Designing a nanobody against a HicA family toxin

The target is a HicA family toxin of a type II toxin-antitoxin system: MSKLPSLPYQRIIRALQKAGWVVVRQRGSHIRLQKRVQGELLKITVPAHHPVKRSTLAHILKQARVDLEEFLSLV

The starting nanobody, numbered sequentially along its chain: QVQLVESGGGLVQAGGSLRLSCAASGYTKGINQVGWFRQAPGKEREGVAAMNLFSGSTLYADSVKGRFTISRDKGKNTVYLQMDSLKPEDTATYYCAAFVLQPDGKIDFQWGQGTQVTVSS

Here is the predicted structure of the unmutated complex.
């Protein structure tokens, strides 16, 4: 039951940063982010697309362990 | 355009401390993350510390965790790296970095010129 938005990558990165993620590098059209959670280092990649496909966003949020409602509140 | 200027590098004995500073100027409204990288001779540049400016969240390389602290002065657009318990393997050129959302919508890192830190035994 998710209402996944179609967003440009800048909005996705900004929301993830509000959720505590840190950008660690950018190579071409790929932006790598990391966050340390209770000793575990989580890593995700956001493609620099305008917009990022909804399915790609769903995959990113799953890997980031950010639920959709939390993400939407940070957009 | 963002300009970053590092200072505070120098020669210090093992076990000592240094505090690096990075002054940001120009288009600072687009800066949403700051950090420090370092590069030793013959090695690739590596991330040392970063601070997400939305939440204040920090991330450190394992090799410096517990010894280095990133901080900032909100009023002065200045970022610091406090380096304690320095070891010879910390010898490197240290670069201030900012992750910037540019007015044209591009996101990229901006770099300072670097400051040398040399740790002797």
């Amino acid at each position: 039951m998710s209402k996944l938005p179609s967003l440009p990558y800048q909005r996705i990165i900004r929301a993830l940063q509000k959720a505590g993620w840190v950008v660690v590098r950018q190579r071409g059209s790929h932006i790598r982010l990391q966050k340390r959670v209770q000793g575990e280092l989580l890593k995700i990649t956001v493609p620099a697309h305008h917009p990022v496909k909804r399915s790609t966003l769903a995959h990113i949020l799953k890997q980031a362990r950010v639920d959709l409602e939390e993400f939407l509140s940070l957009v | 355009q963002v300009q970053l200027v590092e200072s505070g590098g120098g020669l210090v004995q093992a076990g000592g401390s240094l505090r690096l500073s990075c002054a940001a100027s120009g288009y600072t409204k687009g800066i949403n993350q700051v950090g420090w990288f370092r590069q030793a001779p013959g090695k690739e540049r590596e991330g040392v510390a970063a601070m997400n400016l939305f939440s204040g969240s920090t991330l450190y390389a394992d090799s410096v965790k517990g010894r280095f602290t990133i901080s900032r002065d909100k009023g002065k657009n200045t970022v610091y790296l406090q380096m304690d318990s320095l070891k010879p393997e910390d010898t490197a050129t240290y670069y201030c970095a900012a992750f910037v959302l540019q007015p044209d919508g591009k996101i990229d890192f901006q770099w300072g010129q670097g400051t040398q830190v040399t740790v002797s035994s």

All structures and binding effects described here are computed, and none is measured.

Trial 1. F54L and S57T alter the binder's CDR2, where Phe54 rests against Arg14, Gln17 and Lys18 of a target helix and Ser57 against the target's loop residue Gly20. The pair outperforms the starting design in silico and becomes the current lead. Leu54 keeps Gln17 and Lys18 but not Arg14, and Thr57 only grazes Gly20. Leucine may suit the aliphatic stems of these side chains, but the sparser contacts do not explain the gain.

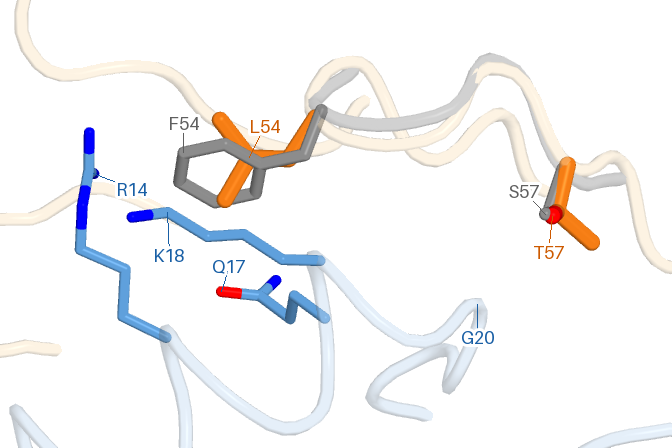
F54L and S57T beside target Arg14, Gln17, Lys18 and Gly20, with old side chains in gray, new ones in orange and target residues in blue. Here and below, any dashes link polar atoms that lie close in one sampled model; only those that persist from model to model count as bonds in the text.

Trial 2. I107L changes a CDR3 residue that lies against the target's Tyr9 and Gln10 and hydrogen-bonds through its backbone to Gln26. The modelled interaction gets stronger, and the change is kept. Leu107 adds target Ile13 to its packing, and its backbone now bonds to Tyr9 instead, although binder Phe109 loses touch with target Val24. Leucine branches farther from the backbone than isoleucine, which probably helps it reach this hydrophobic spot on the helix.

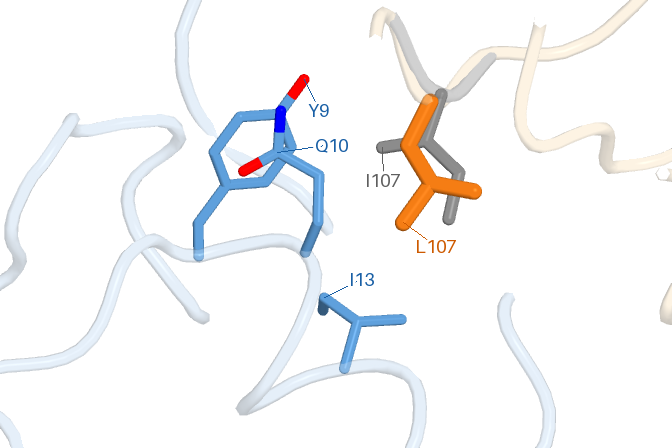
I107L with target Tyr9, Gln10 and Ile13.

Trial 3. N32L, S55G, F99W and D108E span all three CDRs. In CDR1, Asn32 hydrogen-bonds to target Gln17, while CDR2's Ser55 skims Gln17, Lys18 and Gly20. In CDR3, Phe99 sits on target Val23 and Asp108 brushes Gln26. The variant comes out ahead in the prediction, and all four changes enter the current lead.

Trp99 now spans the target's Ile13, Val23, Gln26 and Ile31 and hydrogen-bonds to Gln17. Leu32 leans on Arg14, Gly55 forms a backbone-to-backbone hydrogen bond with Gln17, and Glu108 stays peripheral. Binder Thr57 gains a bond to the Gly20 backbone and Leu101 reaches Arg14, while Leu107 gives up its bond to Tyr9. A large indole bridging helix and strands is an attractive explanation, but no single change can take the credit.

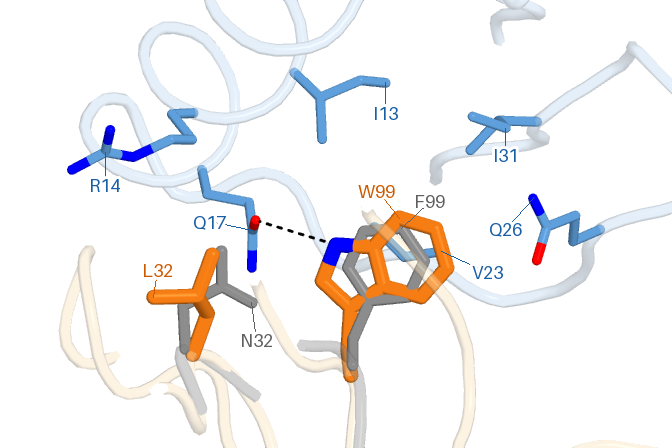
F99W and N32L among target Ile13, Arg14, Gln17, Val23, Gln26 and Ile31.

Trial 4. L59I and L107I replace two leucines with their isomer. CDR2's Leu59 contacts the target strand residues Val22 and Gln34, and Leu107 covers Tyr9, Gln10 and Ile13. The design underperforms badly in silico and is dropped. No reliable binding arrangement emerges, so there are no new contacts to read. The reversal at 107 agrees with trial 2, but the share of Ile59 is unknown.

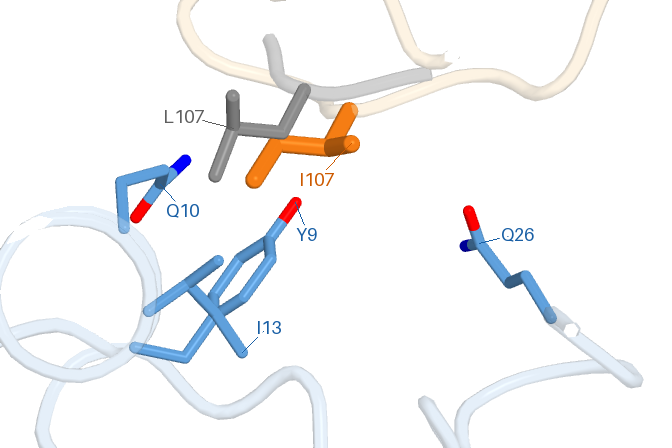
L107I with target Tyr9, Gln10, Ile13 and Gln26.

Trial 5. F109T puts a small polar residue in place of a CDR3 ring that lies on the target's Val23 and Arg25. The change is predicted to be very harmful, so the current lead stands. Thr109 finds no lasting contact. Farther away, binder Leu32 leaves Arg14, Leu54 leaves Lys18, and Gly55 loses its bond to Gln17. These distant losses suggest that the ring, besides covering the strand, steadies the whole binder on the target.

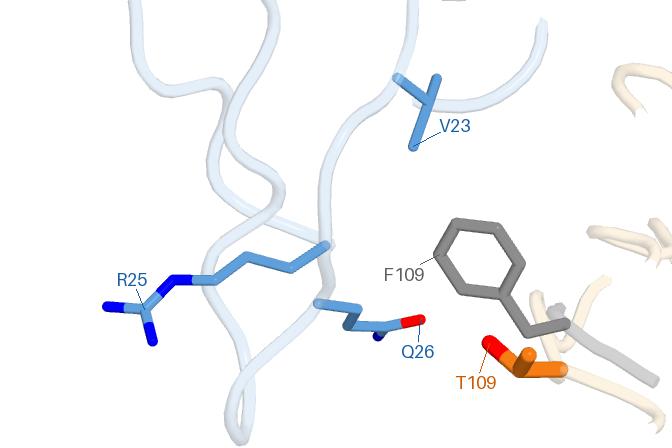
F109T near target Val23, Arg25 and Gln26.

Trial 6. G55A, L59I, L107H and F109Y come together. In the current lead, Gly55 bonds to the target's Gln17 backbone, Leu59 touches Val22 and Gln34, Leu107 covers Tyr9, Gln10 and Ile13, and Phe109 meets Val23 and Arg25. The combination is far inferior by the score and is discarded.

Ile59 adds target Leu41, and Tyr109 hydrogen-bonds to the Val23 backbone but leaves Arg25. Ala55 loses the Gln17 bond and His107 loses Tyr9. Binder Leu32 shifts from Arg14 to Gln17, while Leu54 lets go of Arg14 and Lys18. The loosened hold on the helix probably outweighs the additions on the strands.

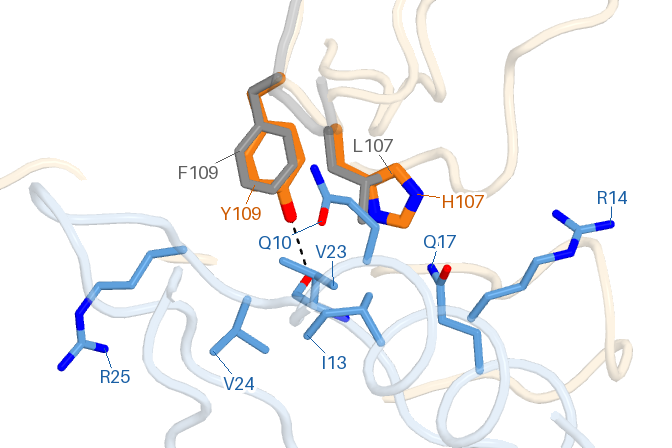
L107H and F109Y with target Gln10, Ile13, Arg14, Gln17, Val23, Val24 and Arg25.

Trial 7. L32Q and G55W replace the leucine on target Arg14 and the glycine bonded to target Gln17. The modelled interaction gets much weaker, and neither change is kept. Gln32 hardly reaches Arg14 or Gln17, while Trp55 settles on Gln17 and Lys18. Binder Tyr60 gains a backbone bond to Arg36, but Asn52 loses its packing on Gln17 and its hydrogen bonds to the Gln17 and Trp21 backbones. The bulky indole may push CDR2 away from the end of the helix, though Gln32 could contribute too.

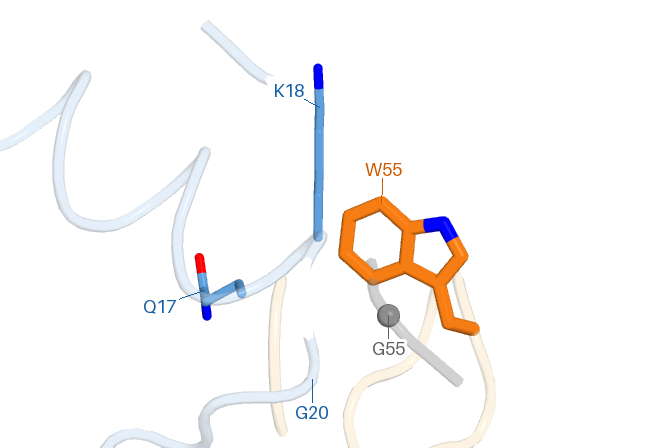
G55W beside target Gln17, Lys18 and Gly20.

Trial 8. L107H, now alone, replaces the leucine on the target's Tyr9, Gln10 and Ile13. It comes out far behind in the prediction, and Leu107 stays. His107 touches the same three residues and makes a backbone bond to Tyr9, and binder Phe109 picks up Val24. Trp99, however, loses both Ile13 and its bond to Gln17. A flat, polar ring seems to be a poor partner for Ile13 and to unsettle the tryptophan that shares it, so a change can keep its own contacts while costing another residue's.

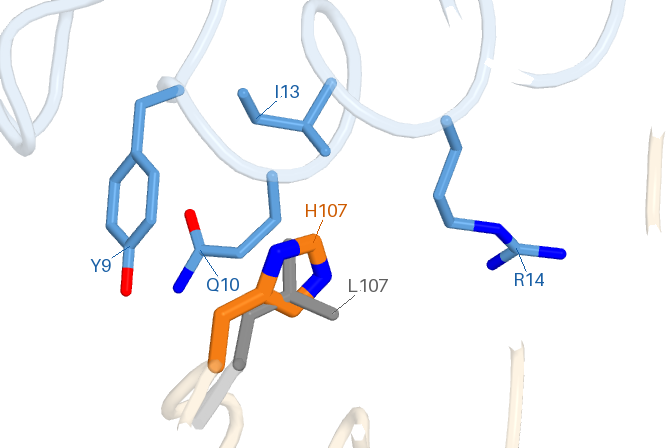
L107H with target Tyr9, Gln10, Ile13 and Arg14.

Trial 9. L54I and K106G alter Leu54, which in the current lead lies along target Arg14, Gln17 and Lys18, and CDR3's Lys106, which only skims Tyr9 and Gln10. The pair is predicted to be strongly harmful and is set aside. Ile54 misses Arg14, Gly106 just grazes Gln10, and binder Gly55 and Trp99 both lose their bonds to Gln17. Branching near the backbone could distort CDR2, or glycine could slacken CDR3, and this trial cannot separate the two.

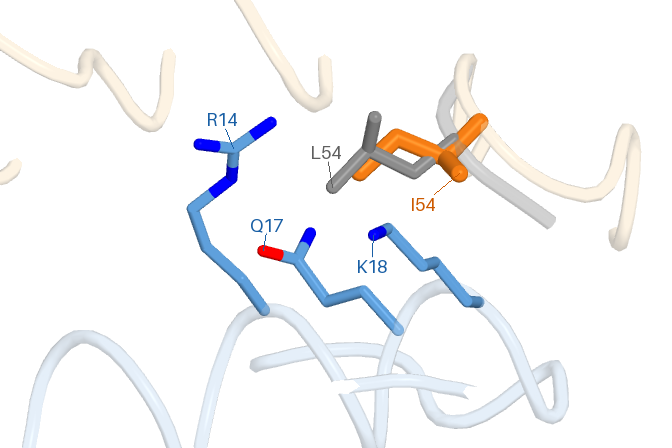
L54I against target Arg14, Gln17 and Lys18.

Trial 10. Q33M changes a CDR1 glutamine that packs against the target's Val22 and Val23 and hydrogen-bonds to the Val23 backbone. The variant underperforms by a wide margin in silico, so Gln33 remains. The prediction yields no trustworthy pose. Methionine is similar in length but has no amide, which suggests that the bond to the strand's backbone helps locate the binder.

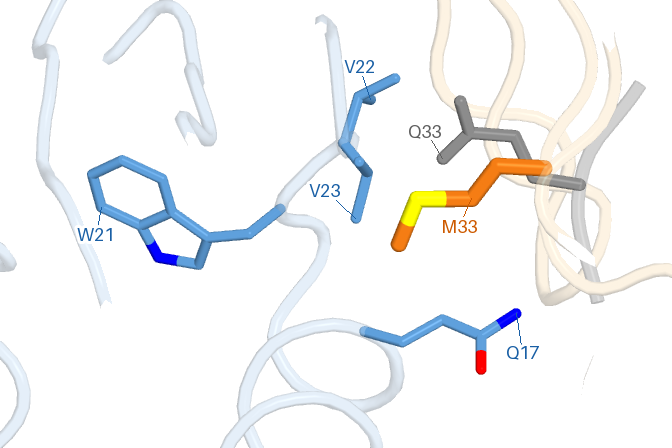
Q33M near target Gln17, Trp21, Val22 and Val23.

Trial 11. G55A and F109H revisit the glycine bonded to target Gln17 and the ring on target Val23 and Arg25. By the score, the result is much inferior to the current lead, which is retained. Ala55 again lacks the backbone bond, and His109 holds no stable contact. Binder Leu32 and Leu54 both leave Arg14, and the framework's Asp62 loses its salt bridge to Arg36. Histidine may be too small and polar to stand in for phenylalanine, and even a methyl group may crowd position 55.

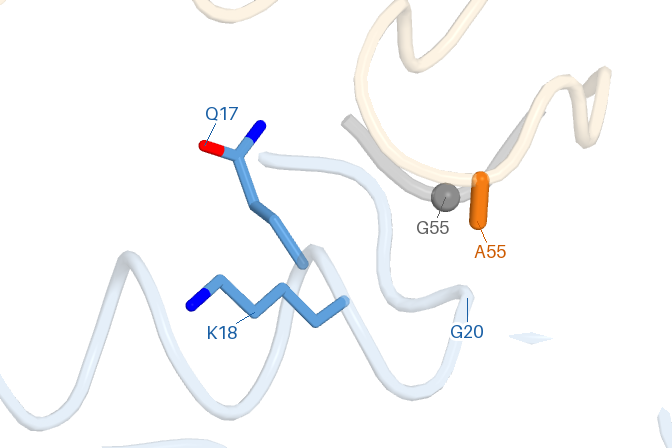
G55A beside target Gln17, Lys18 and Gly20.

Trial 12. A50I enlarges a CDR2 alanine that scarcely reaches target Val22. The change is predicted to be harmless but no real help, and it is not adopted. Ile50 packs against Val22, binder Leu107 regains its bond to Tyr9, and Phe109 reaches Val24. Meanwhile Leu54 loses Lys18 and Leu59 loses Gln34, so gains and losses may simply cancel.

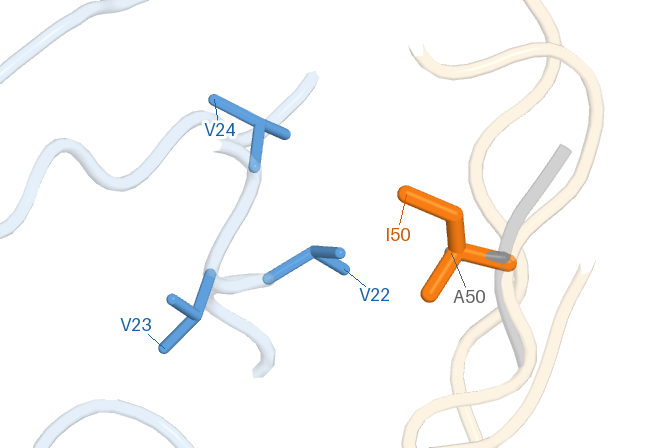
A50I with target Val22, Val23 and Val24.

Trial 13. K106R and E108K alter two CDR3 residues at the rim, where Lys106 brushes the target's Tyr9 and Gln10 and Glu108 brushes Gln26. The modelled interaction stays about the same, and the current lead is unchanged. Both new side chains remain marginal, and binder Leu107 recovers its backbone bond to Tyr9. They probably face mostly solvent, which would explain why even a charge reversal is tolerated.

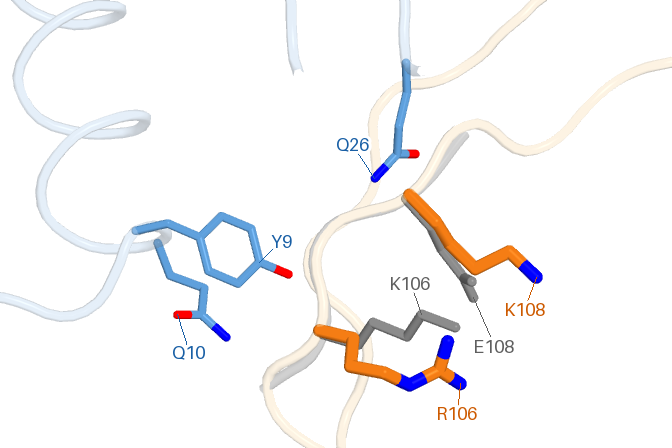
K106R and E108K near target Tyr9, Gln10 and Gln26.

Trial 14. L32G and Q33F remodel CDR1, where Leu32 meets target Arg14 and Gln33 lies on Val22 and Val23, bonding to the latter's backbone. The pair comes out behind in the prediction and is not carried forward. Gly32 makes a backbone bond to Gln17, and Phe33 spreads over Ile13, Gln17, Val22 and Val23 without the glutamine's hydrogen bond. Binder Asn52 and Thr57 gain Val22, but Asn52 stops packing on Gln17, Leu54 leaves Arg14, and the framework's Glu44 loses its salt bridge to Arg27. As with Met33, added hydrophobicity does not appear to replace the amide, although Gly32 clouds the comparison.

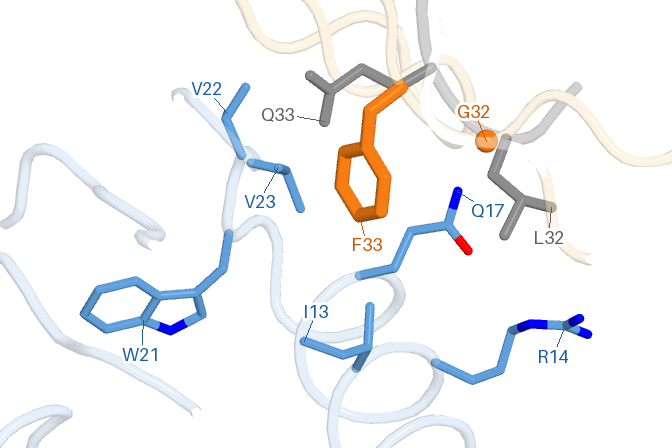
Q33F and L32G among target Ile13, Arg14, Gln17, Trp21, Val22 and Val23.

Trial 15. L32I, T57I, L59M and F109G touch all three CDRs. Leu32 rests on target Arg14, Thr57 lies on Gly20 and bonds to its backbone, Leu59 meets Val22 and Gln34, and Phe109 covers Val23 and Arg25. The modelled interaction becomes far weaker, and the set is discarded. No dependable pose is found. Given trial 5, removing the ring at 109 could be enough, and Ile57 also lacks threonine's hydrogen-bonding hydroxyl.

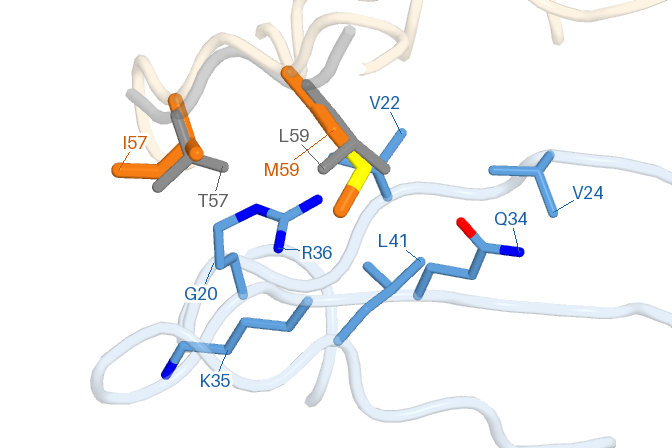
L59M and T57I with target Gly20, Val22, Val24, Gln34, Lys35, Arg36 and Leu41.

Trial 16. A50M places a long, flexible side chain where alanine only grazes target Val22. The variant comes out level in the prediction, and Ala50 stays. Met50 packs against Val22, as Ile50 does, so there appears to be room here but little reward for filling it.

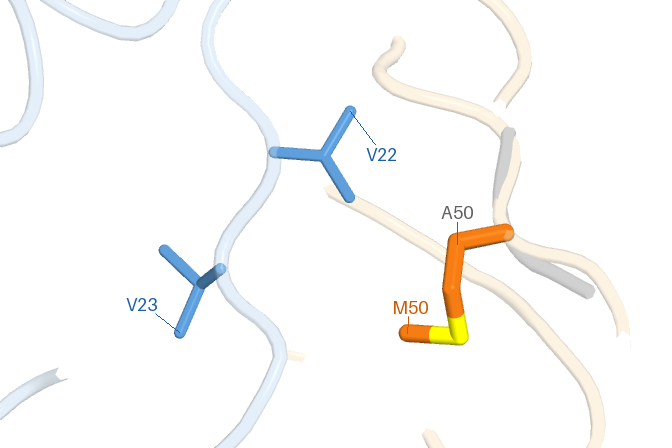
A50M beside target Val22 and Val23.

The best design overall is the one from trial 3, which carries N32L, F54L, S55G, S57T, F99W, I107L and D108E. It far outperforms the starting nanobody in silico, and its interface is predicted with confidence.

Its sequence is: QVQLVESGGGLVQAGGSLRLSCAASGYTKGILQVGWFRQAPGKEREGVAAMNLLGGTTLYADSVKGRFTISRDKGKNTVYLQMDSLKPEDTATYYCAAWVLQPDGKLEFQWGQGTQVTVSS

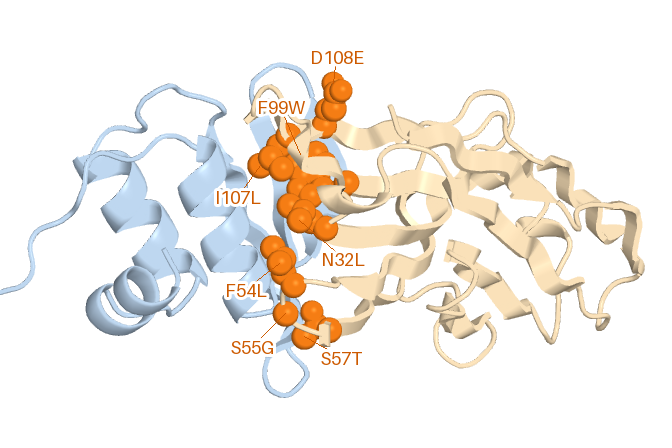
The whole final complex, with the target in pale blue, the binder in pale orange and side chains that differ from the start as orange spheres.

The predictions favor a binder that covers both the target's helix, from Tyr9 to Lys18, and the neighboring strand around Val22 and Val23. The clearest preferences, each tested by a single change, are leucine at binder position 107 against Tyr9, Gln10 and Ile13, phenylalanine at 109 over Val23 and Arg25, and glutamine at 33 to bond with the Val23 backbone. Supported only in combinations are tryptophan at 99 bridging helix and strands, glycine at 55 against the Gln17 backbone, threonine at 57 by Gly20, and leucines at 32 and 54 on the helix and at 59 on Val22 and Gln34. Binder Asn52 adds bonds to the Gln17 and Trp21 backbones, and the framework's Glu44 and Asp62 pair with target Arg27 and Arg36.

The predictions argue against histidine or isoleucine at 107, small or polar replacements at 109, hydrophobic substitutes for Gln33 and, less certainly, any side chain at 55. Extra bulk at 50 and positive charges at 106 and 108 are tolerated without predicted gain. Above all, they favor preserving the hydrogen bonds around the target's Gln17 and Val23, which extra packing does not appear to replace.